# Designing a minibinder against an aminoacyl-tRNA synthetase anticodon-binding domain

The target was an aminoacyl-tRNA synthetase class I anticodon-binding domain-containing protein from a Candidatus Aminicenantes bacterium.

Target sequence: MLPYVREELKNSGLWVDEFENKQRKWFSRLVGLLKQRNRRITDFTPRARPFLSDDYPMEEEAVSKYLKDERLKLLLPKLIQDFSECGDFTAEKVETIIRKRAEKEGVKAALFIHALRVIVLGMKVSPGIFEVLELIGRRKTIKRVQAYFEMQ

Starting binder: SRLEDLALLLEVYARAMKHWAKQMEKHAGEPEKSGEAIKAFNESLEAFNETLEKFKKTLKEYKEEKKRQS

Predicted structure:
């Protein structure tokens, strides 16, 4: 699996040698997260791209379905401020923060969960969104929310 | 760095204010929707100001540390 993934990512310009040393644990978590539906090695790169690059496609249907609710323009900044102020940016803390902000604002957590999935991945479907956010990281999540405002 | 993160957050709130200002114009003839846009704008402005104060404080601390090193 890993030698094929390395060659596929090299061909796509997404491989860095640190995936085998300094970032080995992180990369192994990414591979494990994505392998659930990866029956073929060629399915890995498109699904991994948002984790490895800021150049990834945004599905028009996903944007139309989940990013048009005007409440997001008020509430997402509050949520990313919560992200910026938390300690470790772990899947558990991210989930708690999202649910607590949703409760405080009187909205369903799904409003944030669906929007963040599209914002950080460009697609409607993913494995565990909270682990996705942990692997993407705090700063990239915030930057991608800022880019969402620029899509106006 | 912390200064970069705060600057990024300021940009987000500025864009939110821009959005709500447009909604205020769009709904000028609709008091309920216009009122909601005004409230959202003010909340974004308040958050922007709070973030700006954090930014100023962080910059002041940076300058004080630099003075001690000279």
């Amino acid at each position: 699996m890993l030698p094929y993934v390395r060659e596929e990512l090299k061909n796509s310009g997404l491989w860095v040698d640190e995936f085998e040393n300094k970032q080995r644990k992180w990369f192994s978590r990414l591979v494990g997260l994505l392998k659930q539906r990866n029956r073929r090695i060629t399915d890995f790169t498109p699904r991994a791209r948002p984790f490895l690059s800021d150049d990834y496609p945004m599905e028009e249907e996903a944007v139309s379905k989940y990013l048009k609710d005007e409440r997001l323009k008020l509430l997402l900044p509050k949520l990313i401020q919560d992200f910026s102020e938390c300690g470790d940016f772990t899947a558990e803390k991210v989930e708690t923060i999202i649910r607590k902000r949703a409760e405080k604002e009187g909205v369903k957590a799904a409003l944030f969960i669906h929007a963040l999935r599209v914002i950080v991945l460009g697609m409607k479907v993913s494995p565990g969104i909270f682990e996705v956010l942990e692997l993407i990281g705090r700063r990239k999540t915030i930057k991608r929310v800022q880019a969402y405002f620029e899509m106006q | 760095s912390r200064l970069e993160d705060l600057a990024l957050l300021l940009e987000v709130y500025a864009r939110a204010m821009k959005h709500w200002a447009k909604q205020m114009e769009k709904h000028a003839g609709e008091p309920e929707k216009s009122g909601e846009a005004i409230k959202a704008f003010n909340e974004s402005l308040e958050a922007f100001n709070e973030t700006l104060e954090k930014f100023k404080k962080t910059l002041k601390e940076y300058k004080e540390e630099k003075k001690r090193q000279s």

All structures and binding changes here were computed, reflecting a model's assessment of each interface rather than any measurement.

## Contacts from both helices

The first mutant changed binder Ser1 to Phe and Ala16 to Arg, and was predicted to bind far more weakly than the incumbent, the best design so far. Ser1, in the terminal loop, had made a backbone hydrogen bond to target Arg139, while Ala16, in helix 1, lay against target Phe149. The mutant could not be placed reliably, perhaps because arginine needed too much room.

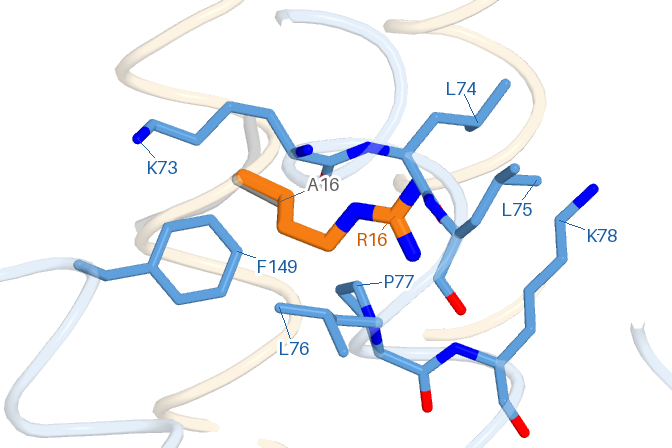
Ala16 to Arg, overlaid on the earlier pose near target Lys73, Pro77 and Phe149, with the old side chain gray, the new orange and target residues blue. The close-ups each come from a single predicted structure, whose polar contacts are dashed; the text follows the consensus of the predictions, so the two can differ.

In helix 2, Ala40 to Val with Thr51 to Ser was expected to hurt badly. The original residues only grazed target Leu74 and Gln81, respectively, and no reliable complex emerged. Such light contacts did not explain the loss.

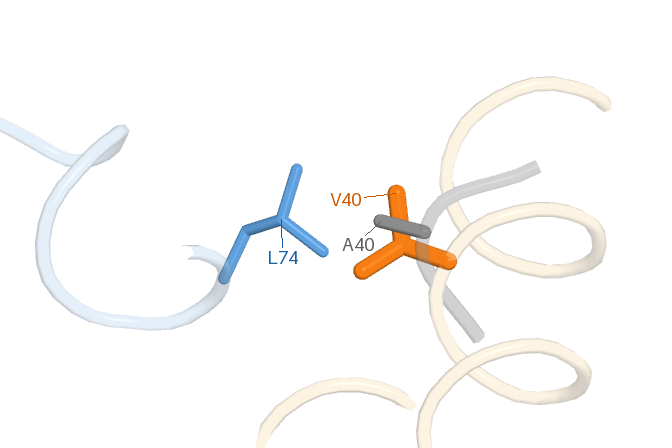
Ala40 to Val beside target Leu74.

Leu8 to Tyr with Glu11 to Arg was predicted to be severely damaging. On helix 1, Leu8 had nestled against target Ile142, Lys143 and Gln146, and Glu11 had hydrogen-bonded to Gln146. The mutant's position was uncertain, and either larger side chain might have crowded this patch.

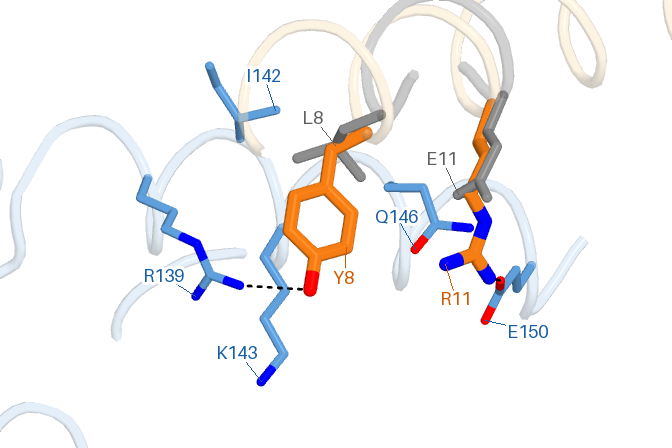
Leu8 to Tyr and Glu11 to Arg near target Ile142, Lys143 and Gln146.

With Glu43 to Lys and Lys54 to Asn, predicted affinity was lower. Helix 2 lost its salt bridges from Glu43 to target Lys78 and from Lys54 to target Glu85. Lys43 merely brushed target Leu74 and Asn54 found no lasting partner, suggesting that charge matching mattered here.

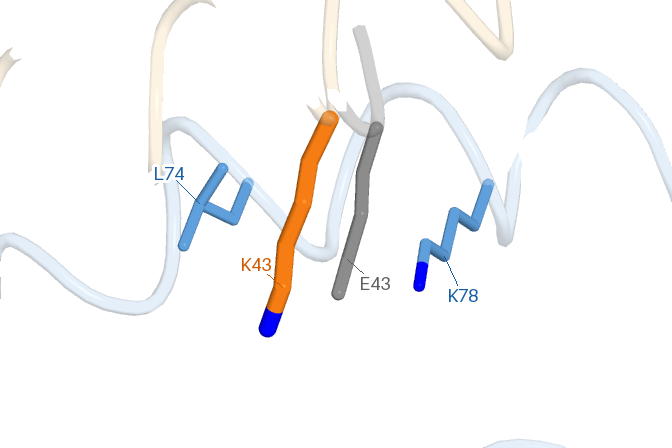
Glu43 to Lys near target Leu74 and Lys78.

## Along helix 1

Leu9 to Val with His19 to Phe was predicted to bind far more tightly, and became the incumbent. Val9 kept contact with target Gln81 but not Ile80. Phe19 gave up histidine's hydrogen bond to target Glu70 and rested against target Lys73 and Gln152. Its ring may have suited lysine's hydrocarbon stem, although neither mutation was tested alone.

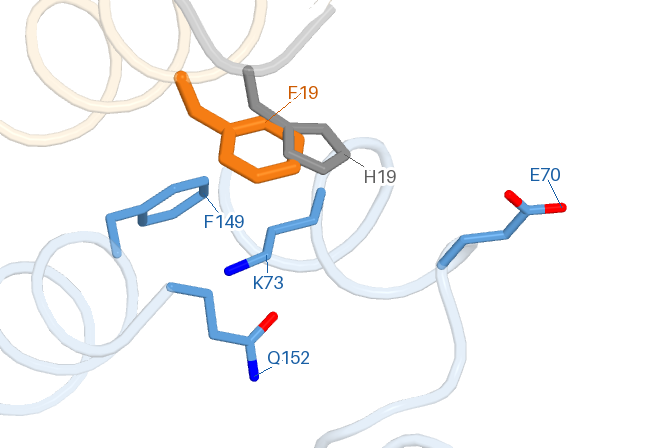
His19 to Phe among target Glu70, Lys73, Phe149 and Gln152.

Val12 to Asp with Glu43 to Tyr was predicted to be strongly deleterious. Val12 had sat against target Pro77 and Gln146, whereas Glu43 now only skimmed target Leu74 and Lys78. No dependable binding mode was found, plausibly because burying a charge at position 12 was costly.

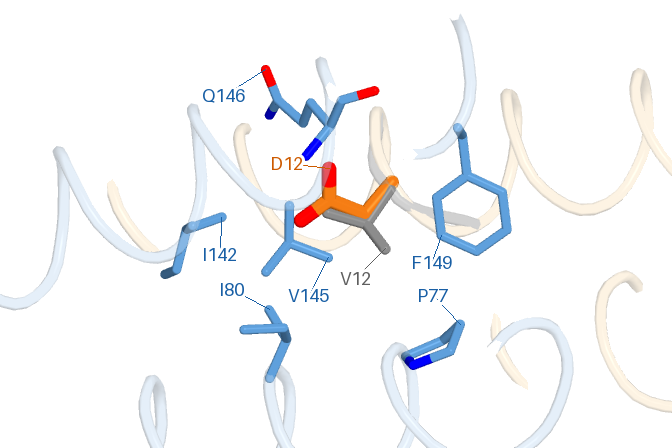
Val12 to Asp, overlaid on the earlier pose near target Pro77, Ile80 and Phe149.

Predicted affinity was much lower for Leu8 to Asn with Val12 to Glu. Leu8 had leaned on target Arg139 and Lys143, its backbone hydrogen-bonding to Gln146. Making both hydrophobic residues polar left the complex unresolved, consistent with a need for nonpolar surface here.

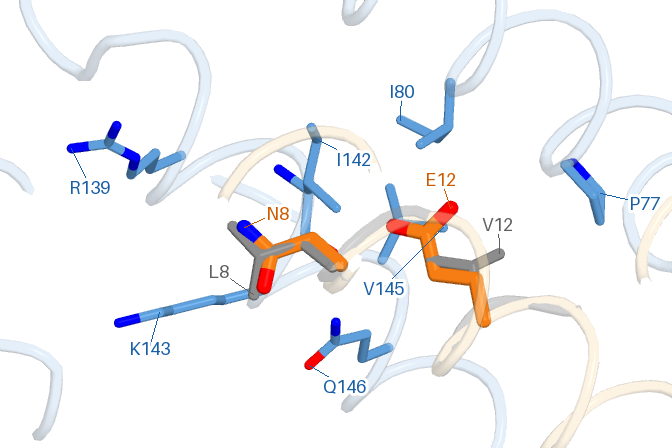
Leu8 to Asn and Val12 to Glu, overlaid on the earlier pose near target Pro77, Lys143 and Gln146.

Ser1 to His with Glu4 to Ala was expected to hurt. His1 lost the backbone hydrogen bond to target Arg139, and Ala4 could not replace glutamate's salt bridge to it. This end of the binder probably lost an electrostatic anchor.

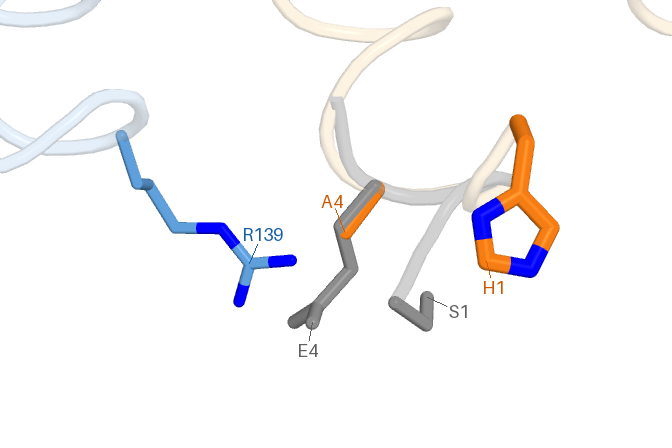
Ser1 to His and Glu4 to Ala near target Arg139, with the old binder overlaid on the new pose.

The mutant combining Ala16 to Phe and Phe19 to Arg was predicted to bind much more weakly. Its placement was unreliable. Phenylalanine may have overfilled the space beside target Phe149, while arginine would have brought a like charge toward target Lys73.

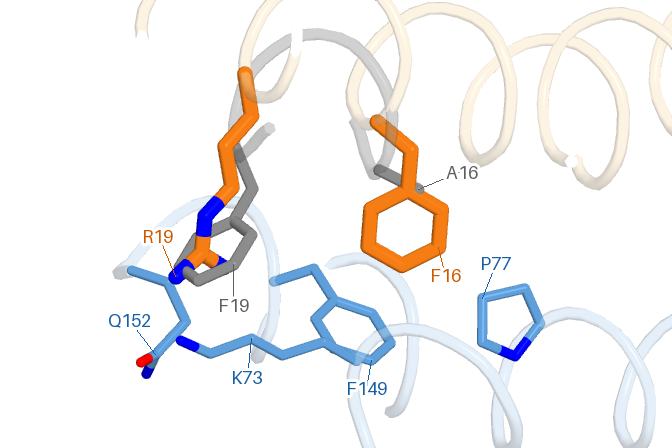
Ala16 to Phe and Phe19 to Arg near target Lys73, Pro77 and Phe149.

## Around target Lys73, Leu74 and Gln146

Phe19 to Met with Glu43 to Tyr was predicted to be neutral, so the incumbent stayed. Met19 preserved contact with target Lys73 and Gln152 and reached Phe149, while Tyr43 lay along target Leu74 and Lys78. Tolerance of Tyr43 here pointed to Asp12 as the likelier problem in their earlier pairing.

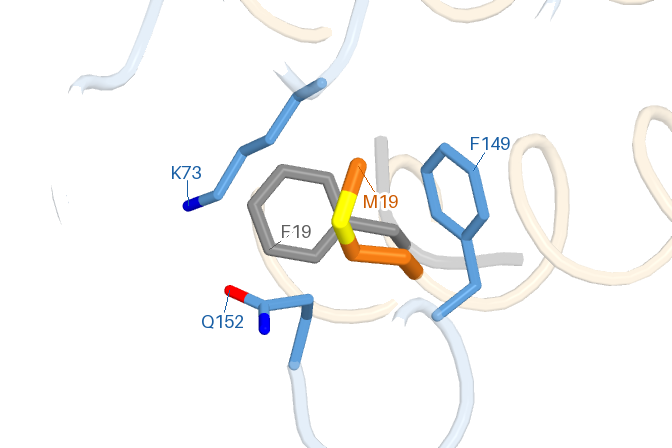
Phe19 to Met near target Lys73, Phe149 and Gln152.

Glu11 to Asn with Ala40 to Leu was predicted to be highly damaging. Asn11 still touched target Gln146, and Leu40 gained contact with target Leu74, but binder Leu8 and Arg15 lost their hydrogen bonds with Gln146. The shorter residue at 11 or the larger one at 40 may have shifted the fit.

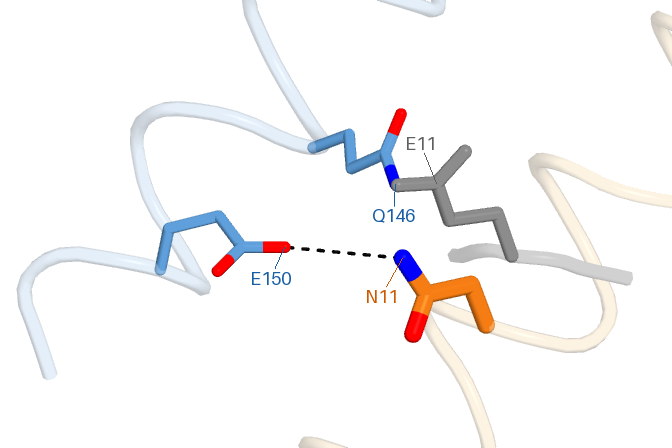
Glu11 to Asn near target Gln146 and Glu150.

For Tyr13 to Ala with Phe19 to Val, predicted affinity was far lower. In helix 1, Tyr13 had covered target Pro77 and Gln81, hydrogen-bonding to the former's backbone and to the latter. Ala13 retained none of this, and Val19 touched only target Lys73. Both replacements were probably too short.

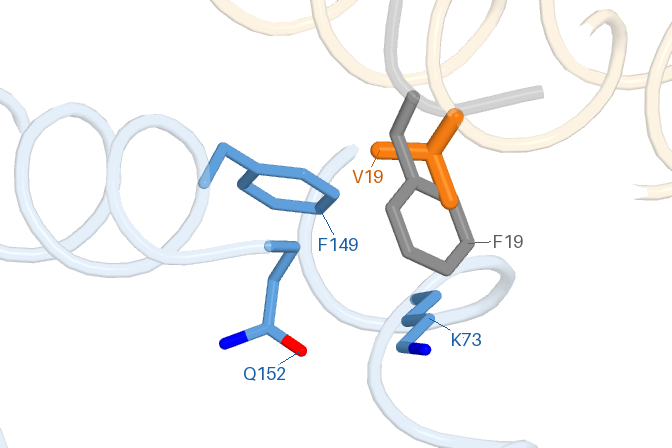
Phe19 to Val near target Lys73, Phe149 and Gln152.

Glu11 to His with Ala16 to Glu was expected to hurt greatly. The original residues had met target Gln146 and Phe149, respectively, but the mutant had no well-defined position. Once again, a large loss accompanied a bigger residue at 16.

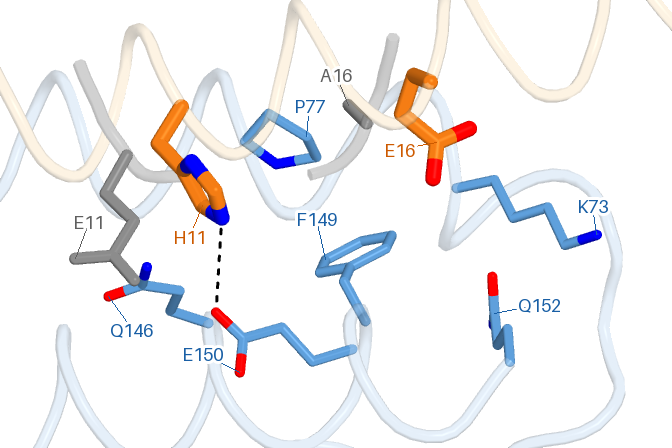
Glu11 to His and Ala16 to Glu near target Gln146, Phe149 and Glu150.

## The polar rim and its neighbors

Glu11 to Gln with Phe55 to Tyr was predicted to be advantageous, and both mutations were carried forward. Gln11 hydrogen-bonded to target Gln146, which glutamate had merely touched in the incumbent. An amide of the same reach, able to donate and accept hydrogen bonds, plausibly suited this partner. Position 55, in helix 2, made no persistent target contact either way, though an indirect contribution remained possible.

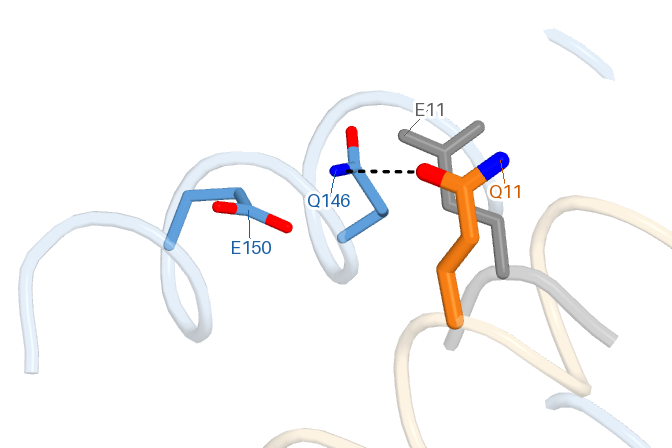
Glu11 to Gln near target Gln146 and Glu150.

Ala16 to Gly with Glu43 to Gln was predicted to be tolerated, leaving the incumbent in place. Gly16, like alanine, lightly touched target Lys73 and Phe149. Gln43 stayed against target Leu74 and replaced the salt bridge to Lys78 with a hydrogen bond, so a negative charge appeared dispensable there.

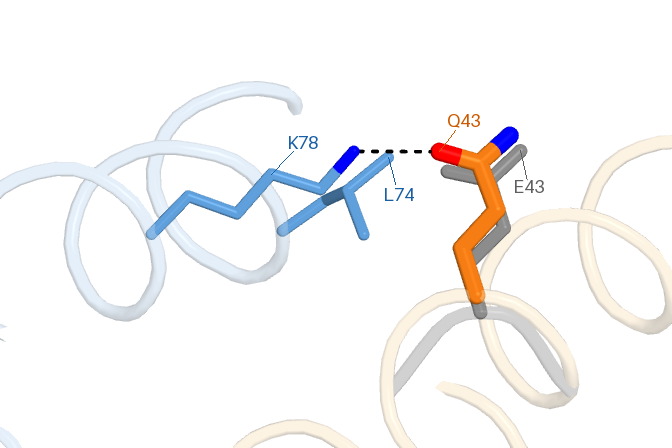
Glu43 to Gln near target Leu74 and Lys78.

With Glu4 to Ser and Asp5 to Met, the binder was predicted to bind more weakly. The start of helix 1 lost salt bridges from Glu4 to target Arg139 and from Asp5 to target Arg138. The binder also sat differently, with Met5 against target Gln146, Phe149 and Glu150, suggesting that the acids had helped orient it.

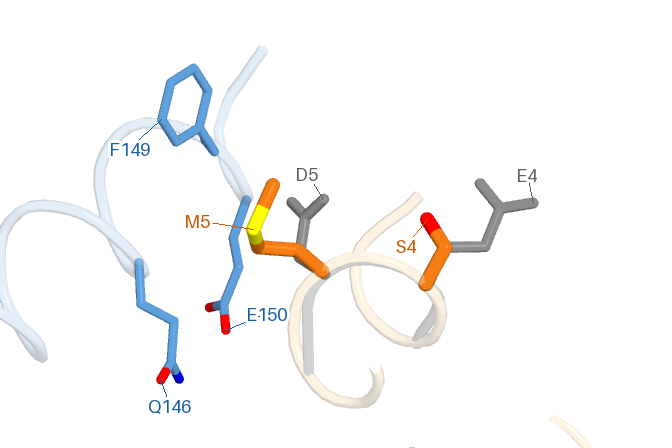
Glu4 to Ser and Asp5 to Met near target Gln146, Phe149 and Glu150, with the old binder overlaid on the new pose.

Tyr13 to Val with Phe19 to Met was predicted to be very deleterious. Val13 only grazed target Pro77 and lost the hydrogen bond to Gln81, while Met19 kept target Lys73 but not Glu70. Since Met19 had been tolerated earlier, losing tyrosine was the likelier cause.

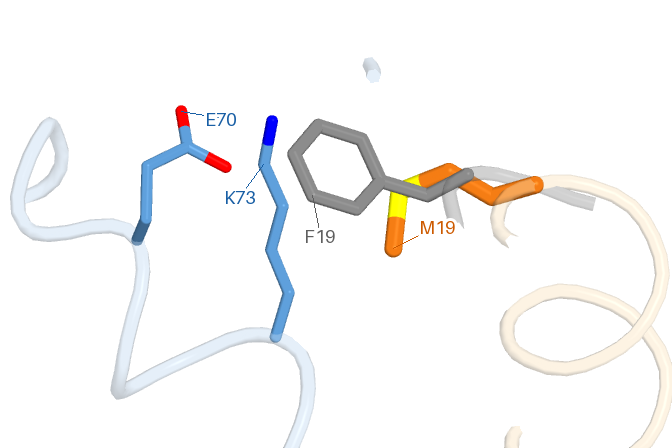
Phe19 to Met near target Glu70 and Lys73.

Ser44 to Leu with Ala47 to Gly, both in helix 2, was expected to help, and became the incumbent. Serine had scarcely reached target Leu74, whereas Leu44 settled against both Leu74 and Pro77. Position 47 stayed in light contact with target Gln81. Added hydrophobic contact may have outweighed new like-charge approaches, from binder Glu43 to target Glu105 and binder Glu50 to target Glu85.

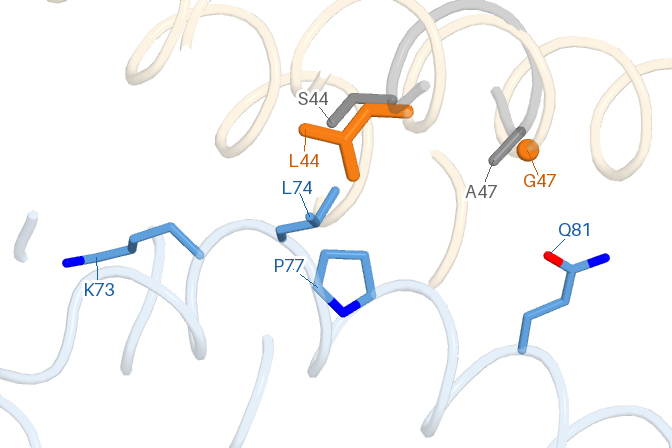
Ser44 to Leu and Ala47 to Gly near target Leu74, Pro77 and Gln81.

## What the target wants from a binder

The best design carried Val9, Gln11, Phe19, Leu44, Gly47 and Tyr55. It was predicted to bind far more tightly than the starting binder, with a confidently modelled interface.

Final binder: SRLEDLALVLQVYARAMKFWAKQMEKHAGEPEKSGEAIKAFNELLEGFNETLEKYKKTLKEYKEEKKRQS

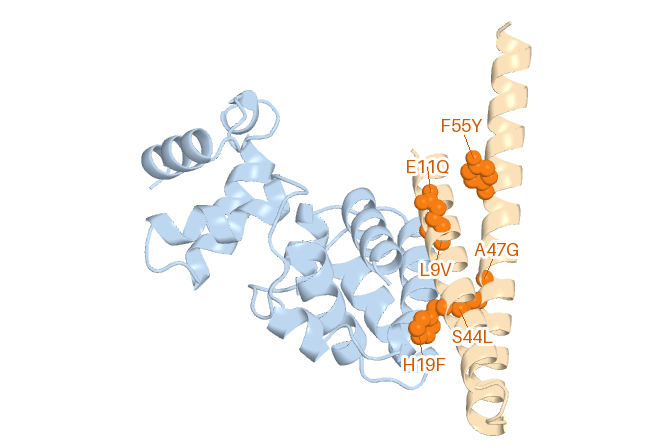
The final complex, with the target pale blue, the binder pale orange and side chains that differ from the start as orange spheres.

The predictions favored a largely nonpolar face on helix 1: binder Leu8 against target Ile142, Val9 against Ile80, and Val12 against Pro77 and Phe149. They also favored Tyr13 spanning target Pro77 and Gln81, a small residue at 16, and phenylalanine or methionine at 19 beside target Lys73. On helix 2, Leu44 appeared to extend this face over target Leu74.

Around the rim, the predictions favored binder Gln11 opposite target Gln146, acids at 4 and 5 opposite target Arg139 and Arg138, and Lys54 opposite target Glu85. Binder Arg15 paired with target Glu150 but was never varied. Position 43 accepted glutamate, glutamine or tyrosine.

The predictions argued against acids at binder position 12, truncating Tyr13, enlarging Ala16 or Ala40, replacing Leu8 with tyrosine or asparagine, and placing positive charges at 19 or 43, opposite target lysines. Because mutations came in pairs, each single-position preference remained an inference.